The surface covered by this nanobody consisted of short strands and cysteine-bearing loops, with hydrophobic side chains, accessible backbone and a few polar residues around them. It belonged to anaerobic nitric oxide reductase flavorubredoxin from Clostridiaceae, and the sequence used may be a single domain of that protein.

Target sequence: MDPAGYEVVPEAPSPIPSESATPMNTEMPTYVCTVCGYVYDPVAGDPDNGVDPGTPWEEVPSDWTCPLCGVGKDQFEQN

Starting nanobody: QVQLVESGGGLVQAGDSLTLSCAASGRTSSLFNMGWFRQHPGKEREFVASIRWRDDEPYYADSVKGRFTISRDDVKNMVYLQMNSLKPEDTAVYYCAAIELFRYRNHVISEHYWGQGTQVTVSS

This is the structural model for those sequences.
């Protein structure tokens, strides 16, 4: 099996976040910090640092940094 | 699941070196990152260093860059933190961490696994 380049993060076994909800619209995917695992969720934003709820990743300021480890957006990956 | 056990902590003098080890057991081949966090008395845990599981790419907090080195040994399922030029400000409980990522619908969520912590005390 090929471990490189896939890709696909396994389906979560977690208890119920909002399991009945229609999937969040595909225009607002989440991004994960590849350094520390913080997940940027556009629905929640990062309001303490000036990123309002509902801000898609593309609209997050280029100088925004991960609230947990301080890295820039270039260390984040979609999905 | 993944279990993590840290070792190698202790009391040292400023300027000394110390190596922390983290033994990982359980299933480790699909982890995203492993790394180290530390917690100073009365403070929140802070990031120290990480190593990306797929390609061994390291990352360091600015406060330790140039002094600390993270590495791993795939054969032994060990992750190491070499700490050089230690300062009293490095005094903390150091936690090994492992990170898995999962997809839920259109979202990625993370699961963090933590060790029990190992005390590092650097006296002046």
């Amino acid at each position: 099996m090929d471990p490189a380049g896939y890709e696909v993060v396994p389906e979560a076994p977690s208890p119920i976040p909002s399991e009945s909800a229609t999937p969040m619209n595909t225009e607002m995917p989440t991004y994960v910090c590849t350094v520390c695992g913080y997940v940027y969720d556009p629905v929640a934003g990062d309001p303490d640092n000036g990123v309002d709820p509902g801000t898609p990743w593309e609209e997050v300021p280029s100088d925004w940094t991960c609230p947990l480890c301080g890295v820039g957006k270039d260390q984040f990956e979609q999905n | 699941q993944v279990q993590l056990v840290e070792s190698g902590g202790g009391l040292v003098q400023a300027g000394d070196s110390l190596t922390l080890s983290c033994a990982a057991s359980g299933r480790t081949s699909s982890l995203f990152n492993m790394g180290w966090f530390r917690q100073h008395p009365g403070k929140e845990r802070e990031f120290v260093a990480s190593i990306r599981w797929r390609d061994d790419e390291p990352y360091y907090a600015d406060s330790v860059k140039g002094r600390f080195t993270i590495s791993r040994d795939d054969v032994k399922n060990m992750v190491y933190l070499q700490m050089n030029s230690l300062k009293p400000e490095d005094t903390a409980v150091y936690y090994c961490a492992a990170i898995e990522l999962f997809r839920y619908r259109n979202h990625v969520i993370s699961e963090h696994y933590w060790g029990q912590g190992t005390q590092v005390t650097v006296s002046s």

All structures and binding outcomes described here were computed, not measured. Numbering runs sequentially along each chain, without an antibody scheme, and residues belong to the binder unless marked as the target's. Each step modified the best design so far, the incumbent, and was compared with it.

## Step 1: Y59R, H107L

The starting design had no reliable pose, so Y59 in CDR2 and H107 in CDR3 had no assignable contacts. Their substitution was predicted to impair binding. The variant could not be placed either, leaving no structural explanation.

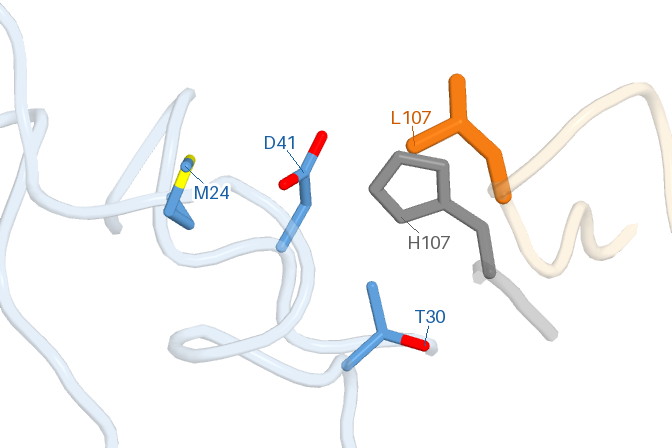
H107L near target M24, T30 and D41, with the old side chain gray, the new one orange and target residues blue. Dashes in these pictures mark polar contacts in a single prediction; a bond that most other predictions lack is treated as absent in the text.

## Step 2: Y59K, S110D

A positive charge entered CDR2 and a negative one CDR3, at positions with no known partners. Predicted binding was essentially unchanged. The pose remained uncertain, and the starting design stayed.

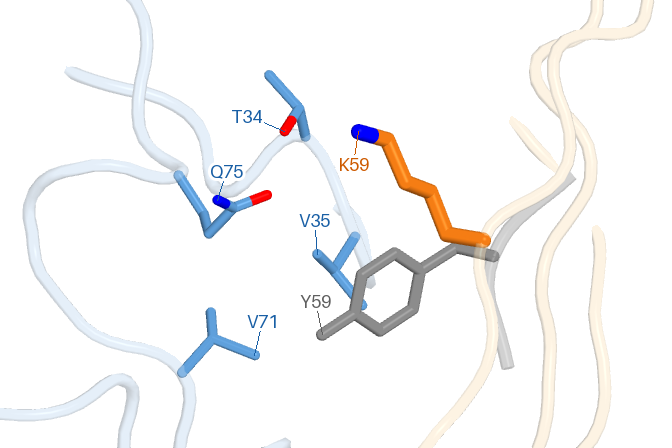
Y59K with target T34, V35, V71 and Q75.

## Step 3: R54S, F102L, R105G

Two arginines and a phenylalanine, also without assignable contacts, gave way to smaller residues in CDR2 and CDR3. This made little difference to predicted binding and was not kept. None of the new residues touched the target consistently.

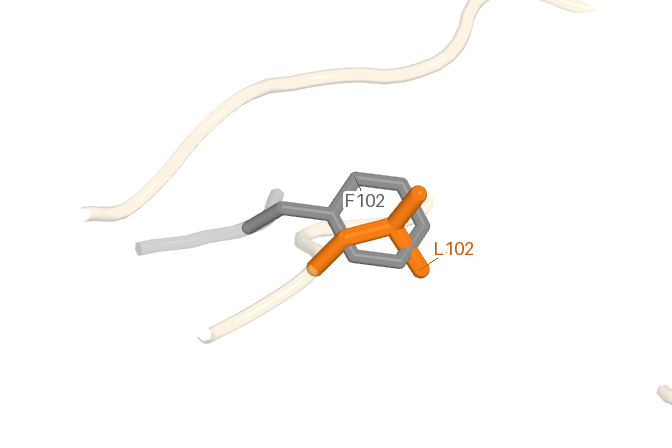
F102L, with the old binder laid onto the new pose and no target residue close enough to draw.

## Step 4: F32Y, H107R, H112F

Still on the unplaced starting design, F32 in CDR1 gained a hydroxyl and two CDR3 histidines were replaced. The trio was predicted to improve binding greatly, and this variant became the incumbent.

A defined pose emerged. Y32 lay against target V32, T34 and G37, R107 formed a salt bridge with target D41, and F112 rested on target G37, Y38 and L68. Aromatic packing combined with a charge pair plausibly anchored the binder, though no single substitution could be credited.

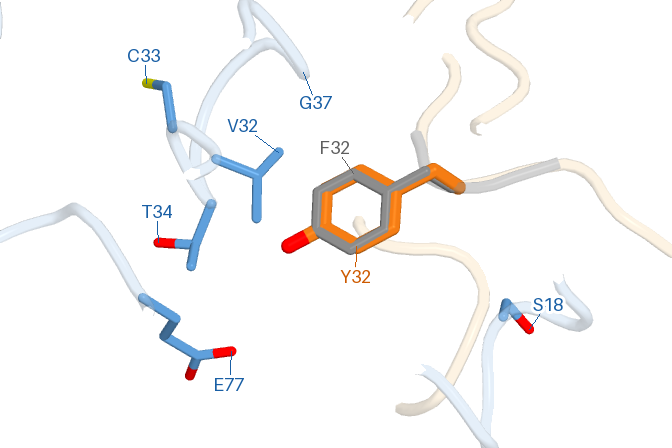
F32Y near target V32, T34 and G37, with the old binder laid onto the new pose.

## Step 5: R27K, Y32G, L101F

In CDR1, R27 had no stable contact, while Y32 covered target V32, T34 and G37. L101 in CDR3 touched target V32 and shared a backbone hydrogen bond with target I16. The substitutions were predicted to impair binding severely. In a shifted pose, F101 retained only target V32, and K27 and G32 engaged nothing. Losing the tyrosine ring was a likely contributor.

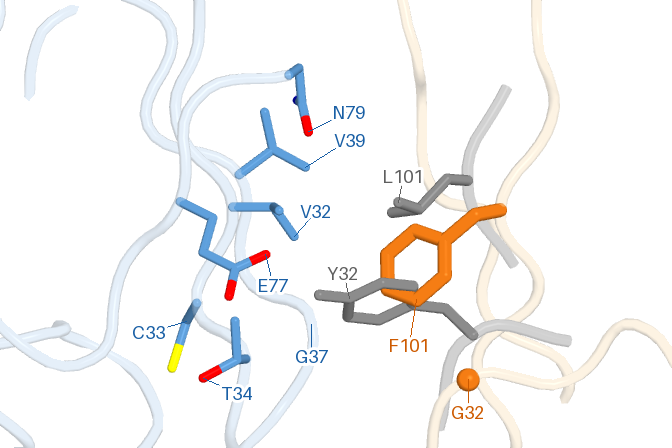
L101F and Y32G with target V32, T34, G37 and V39.

## Step 6: R27W, L31F, V108R

Neither R27 nor L31 in CDR1 had a regular partner, and V108 in CDR3 leaned on target N79. Predicted binding fell sharply. The new aromatics found no lasting contact. R108 kept target N79 and paired with target E77, but the binder moved, separating R107 from target D41, and Y32 and S110 from target G37. The new salt bridge apparently could not offset those losses.

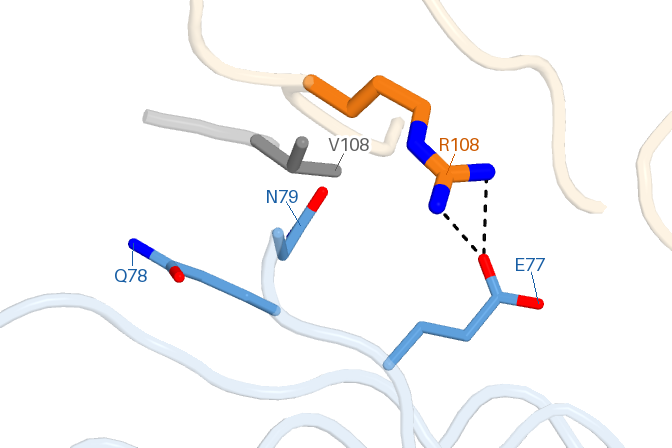
V108R near target E77, Q78 and N79, with the old binder superimposed on the new pose.

## Step 7: I99E, Y104D

Two CDR3 residues became acidic: I99, which sat against target C36 and G37, and Y104, which had no persistent contact. The pair was predicted to impair binding strongly. E99 hydrogen-bonded to the backbone of target G37, while D104 stayed free. As the pose changed, Y32 lost target G37 and F112 lost target L68. A carboxylate may have been costly to bury here.

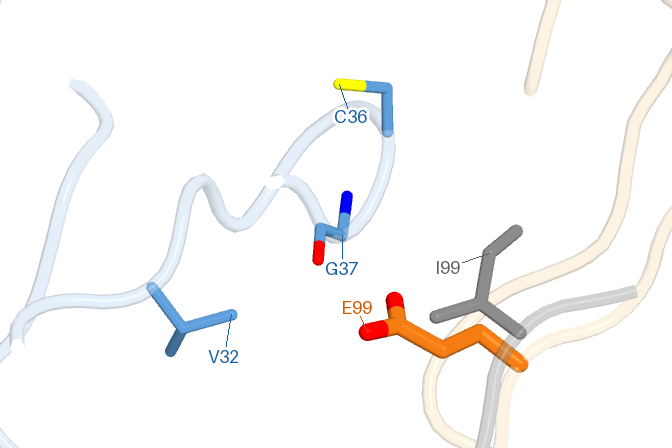
I99E with target V32, C36 and G37.

## Step 8: S110V, F112Y

S110 had hydrogen-bonded to the backbone of target G37 and touched target V39, while F112 lay on target G37, Y38 and L68. Replacing them was predicted to impair binding. The binder shifted, V110 met target V32, and the R107 salt bridge broke. Y112 bonded to the backbone of target G37 but left target Y38 and L68, probably a poor exchange for nonpolar packing.

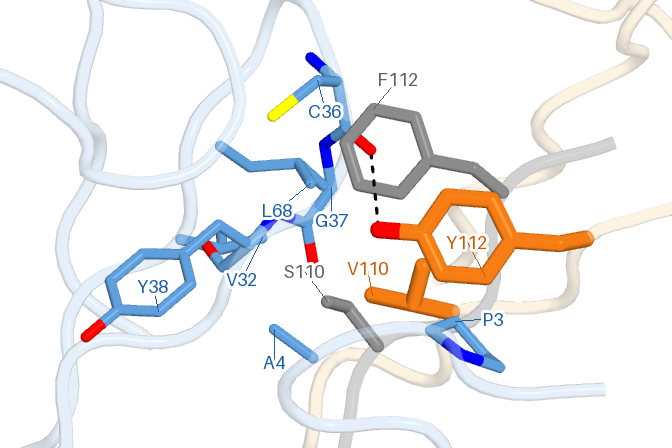
F112Y and S110V with target V32, G37, Y38 and L68.

## Step 9: I99T, V108L

I99, against target C36 and G37, became smaller and polar, while V108, against target N79, grew longer. These substitutions were predicted to improve binding, and both were carried forward.

In an adjusted pose, T99 hydrogen-bonded to the backbone of target C36 and still touched target G37. L108 reached target V32, V39 and N79 and made a backbone hydrogen bond to target T30. Elsewhere, N33, Y59 and R103 gained contacts with target C36, V71 and N79 respectively, although F47 left target C36. A small neutral hydroxyl may have suited the loop backbone, and leucine may have covered the strands better.

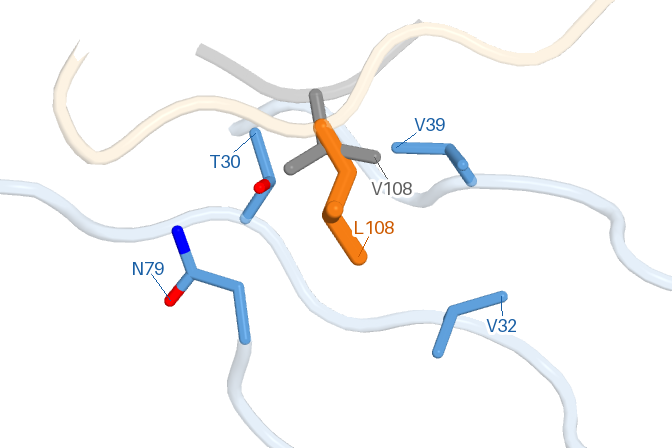
V108L near target T30, V32, V39 and N79, with the old binder laid onto the new pose.

## Step 10: S50A, I109L, F112Q

S50 in CDR2 had bonded to the backbone of target V35, I109 grazed target V39, and F112 covered target C36, G37, Y38 and L68. A large loss of binding was predicted. A50 and Q112 only brushed the former partners, and L109 held no contact. Removing both a hydroxyl and a well-seated ring probably loosened the interface.

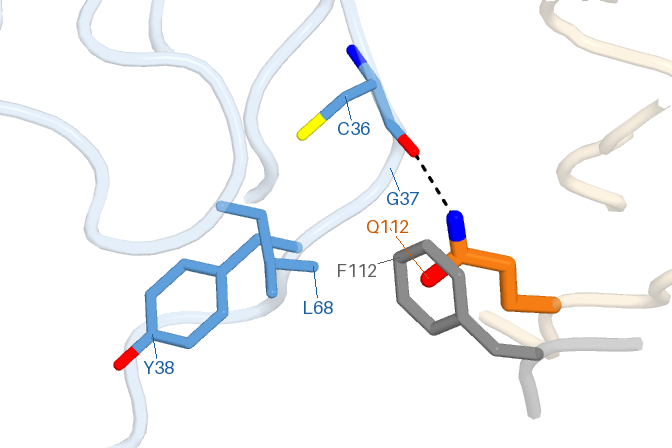
F112Q with target C36, G37, Y38 and L68.

## Step 11: R107H, F112G

R107, which touched target T30 and paired with target D41, reverted to histidine. F112 lost the ring that spanned target C36 to Y38 and L68. Together they were predicted to impair binding heavily. Neither replacement engaged the target, and the displaced CDR3 lost hydrogen bonds to target T30 and N79, consistent with the removal of two anchors.

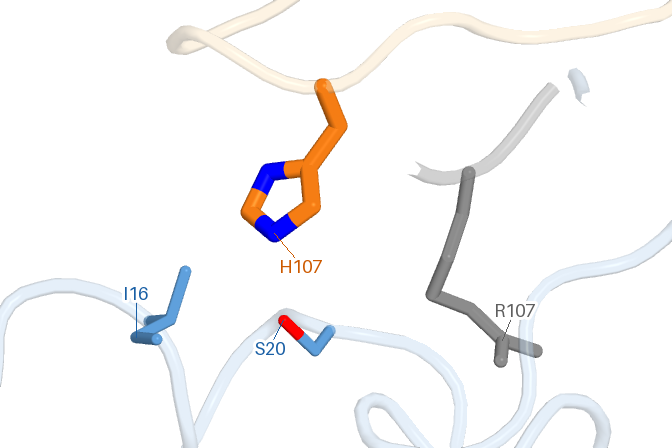
R107H near target I16 and S20, with the old binder overlaid on the new pose.

## Step 12: S50Y, L108F

Aromatics replaced S50, bonded to the backbone of target V35, and L108, which contacted target T30, V32, V39 and N79. Binding was predicted to be much weaker. Y50 pressed against target V35 and C36 without the hydrogen bond, and F108 kept only target V32 and N79. The pose moved, suggesting that one or both rings were too bulky.

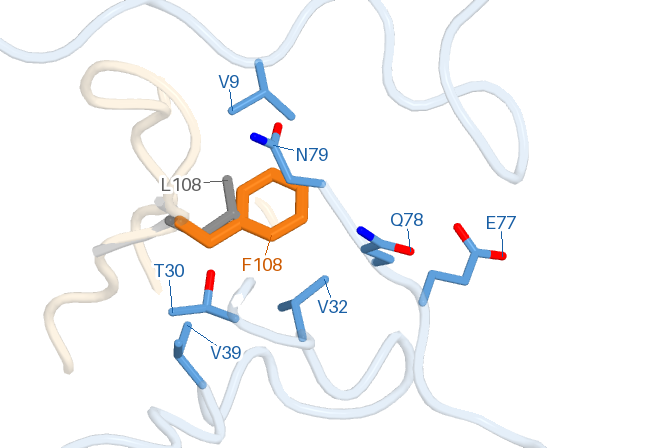
L108F near target T30, V32, V39 and N79, with the old binder laid onto the new pose.

## Step 13: N106G, E111I

In CDR3, N106 had a backbone hydrogen bond to target N79, and E111 had no regular partner. Predicted binding stayed about level, so the incumbent remained. Neither new residue held a contact, R103 lost its bond to target N79, and R107 left target T30. Those interactions therefore seemed dispensable.

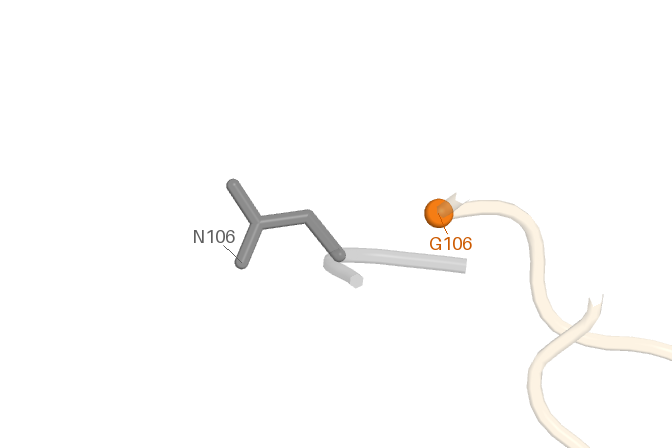
N106G, with the old binder overlaid on the new pose and no target residue near enough to draw.

## Step 14: E57S, I109R

E57 in CDR2 had no lasting contact, and I109 only skimmed target V39. The pair was predicted to improve binding and gave the new incumbent. S57 remained free and R109 also just skimmed target V39, while R54 lost a salt bridge to target E77, and R103 and N106 lost backbone-mediated bonds to target N79. The contacts did not explain the gain, although a more positive binder might have suited this acidic target.

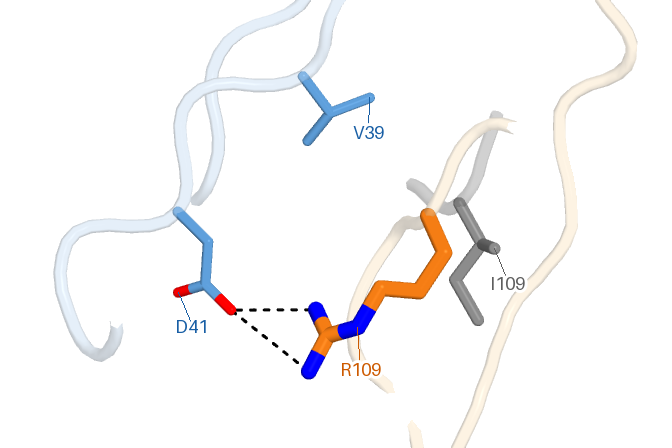
I109R with target V39 and D41.

## Step 15: R109I, S110G

R109, lightly touching target V39, returned to isoleucine, and S110, bonded to the backbone of target G37, became glycine. This was predicted to impair binding. Both new residues merely grazed target V39, and N33 lost its bond to the backbone of target T34. Either the missing hydroxyl or the missing charge could have been responsible.

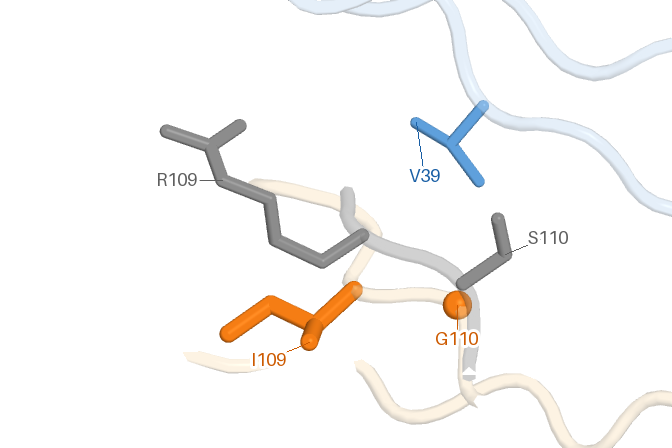
S110G and R109I near target V39, with the old binder laid onto the new pose.

## Step 16: Y32L, R52D, R107P

Y32 had covered target V32, T34 and G37, and R52 in CDR2 brushed target T34. R107 paired with target D41 and bonded to the backbone of target N25 and M28. The substitutions were predicted to impair binding drastically. No reliable pose remained, so the cause was uncertain, but proline could not have supplied arginine's charge or hydrogen bonds.

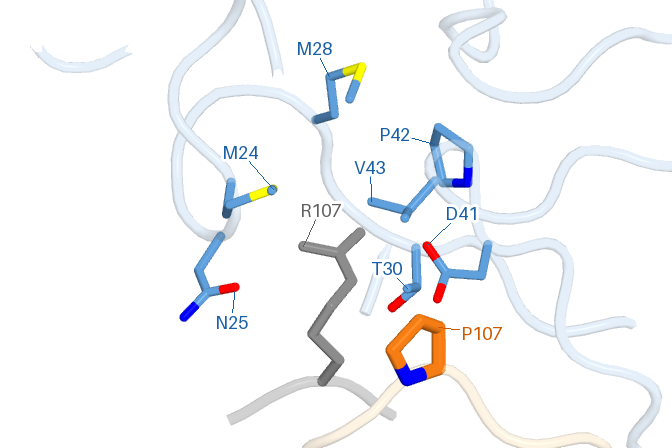
R107P near target N25, M28 and D41, with the variant laid onto the earlier design's pose.

## Step 17: R52Y, L101Y

Tyrosines replaced R52, at the edge of target T34, and L101, which rested on target V32. Predicted binding dropped steeply, and the variant could not be placed with confidence. Crowding at position 101 and lost charge at 52 were both possible causes.

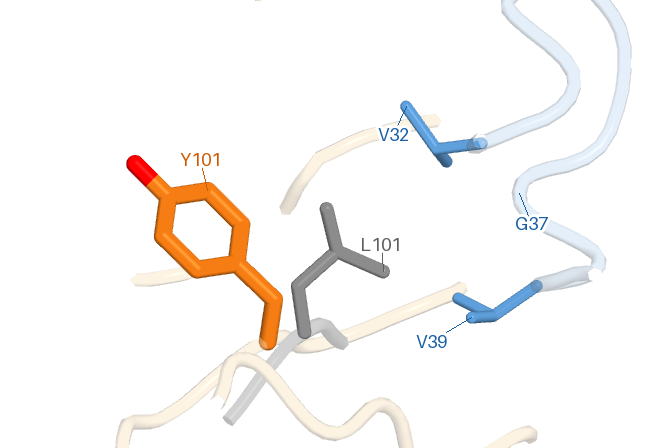
L101Y near target V32, G37 and V39, with the variant laid onto the earlier design's pose.

## Step 18: N33S, S50I

N33 in CDR1 had hydrogen-bonded to the backbone of target T34 and V35 and touched target C36, while S50 also bonded to target V35. The changes were predicted to impair binding. In a shifted pose, S33 bonded to the backbone of target C36 and I50 lay against that residue. Y32 and R52 gained bonds to target T34, but Y32, F47 and S110 lost contacts with target V32, V35 and G37 respectively. The original polar pair probably aligned the loop better.

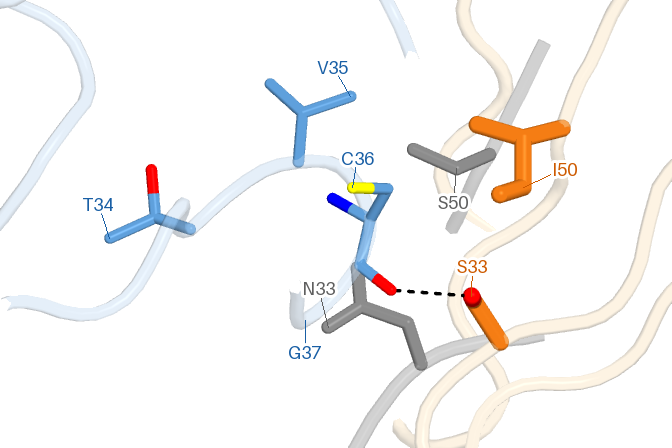
N33S and S50I with target T34, V35, C36 and G37.

## Step 19: S50V, R107K

Valine replaced S50, the backbone partner of target V35, and lysine replaced R107, which held target N25, M28 and D41. The result was a large predicted impairment. V50 touched target V35 without bonding, K107 kept only the salt bridge, and F112 lost target C36 and Y38. Charge alone may not have replaced arginine's hydrogen bonding, though the lost serine hydroxyl could equally have mattered.

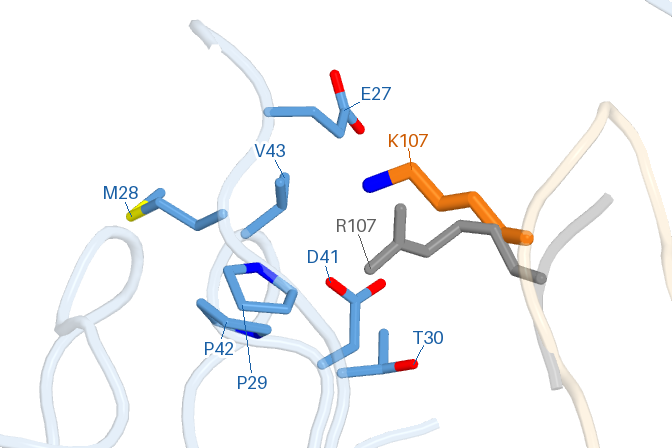
R107K with target M28, T30 and D41.

## The resulting design

The step 14 incumbent was the best overall, carrying F32Y, E57S, I99T, H107R, V108L, I109R and H112F. It was predicted to bind far better than the start, with moderate confidence in the modelled interface.

Final sequence: QVQLVESGGGLVQAGDSLTLSCAASGRTSSLYNMGWFRQHPGKEREFVASIRWRDDSPYYADSVKGRFTISRDDVKNMVYLQMNSLKPEDTAVYYCAATELFRYRNRLRSEFYWGQGTQVTVSS

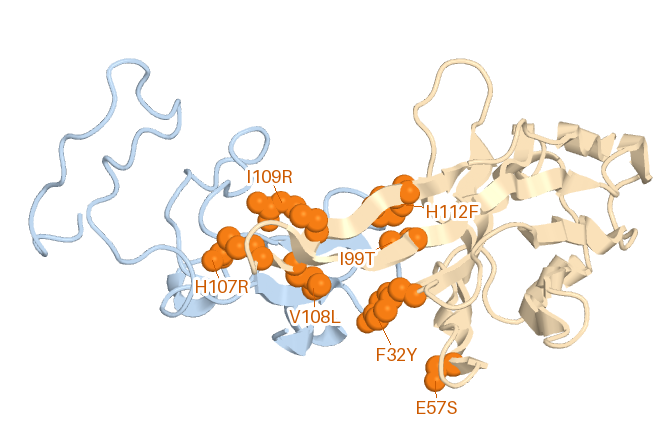
The final complex, with the target pale blue, the binder pale orange and side chains that differ from the start as orange spheres.

## What the target favored

The predictions favored hydrophobic cover over the target's strands and cysteine loops. Y32 and F112 flanked target G37, with F112 extending to target Y38 and L68, while L101 met target V32 and L108 met target V39 and N79. Y59 and framework residues F37 and F47 extended the cover across target V35, L68, C69 and V71.

They also favored small, neutral hydrogen-bonding side chains, namely N33, S50, T99 and S110, facing the backbone of target T34 to G37. Arginine suited position 107, where it reached both target D41 and the backbone of target N25 and M28.

Because substitutions always came in groups, each preference remained an inference. Within that limit, the predictions disfavored removing the rings at 32 and 112, adding a hydroxyl at 112, replacing R52 or R107, putting aromatics at 101 or 108, introducing glutamate at 99 or arginine at 108, and giving up the serines at 50 and 110.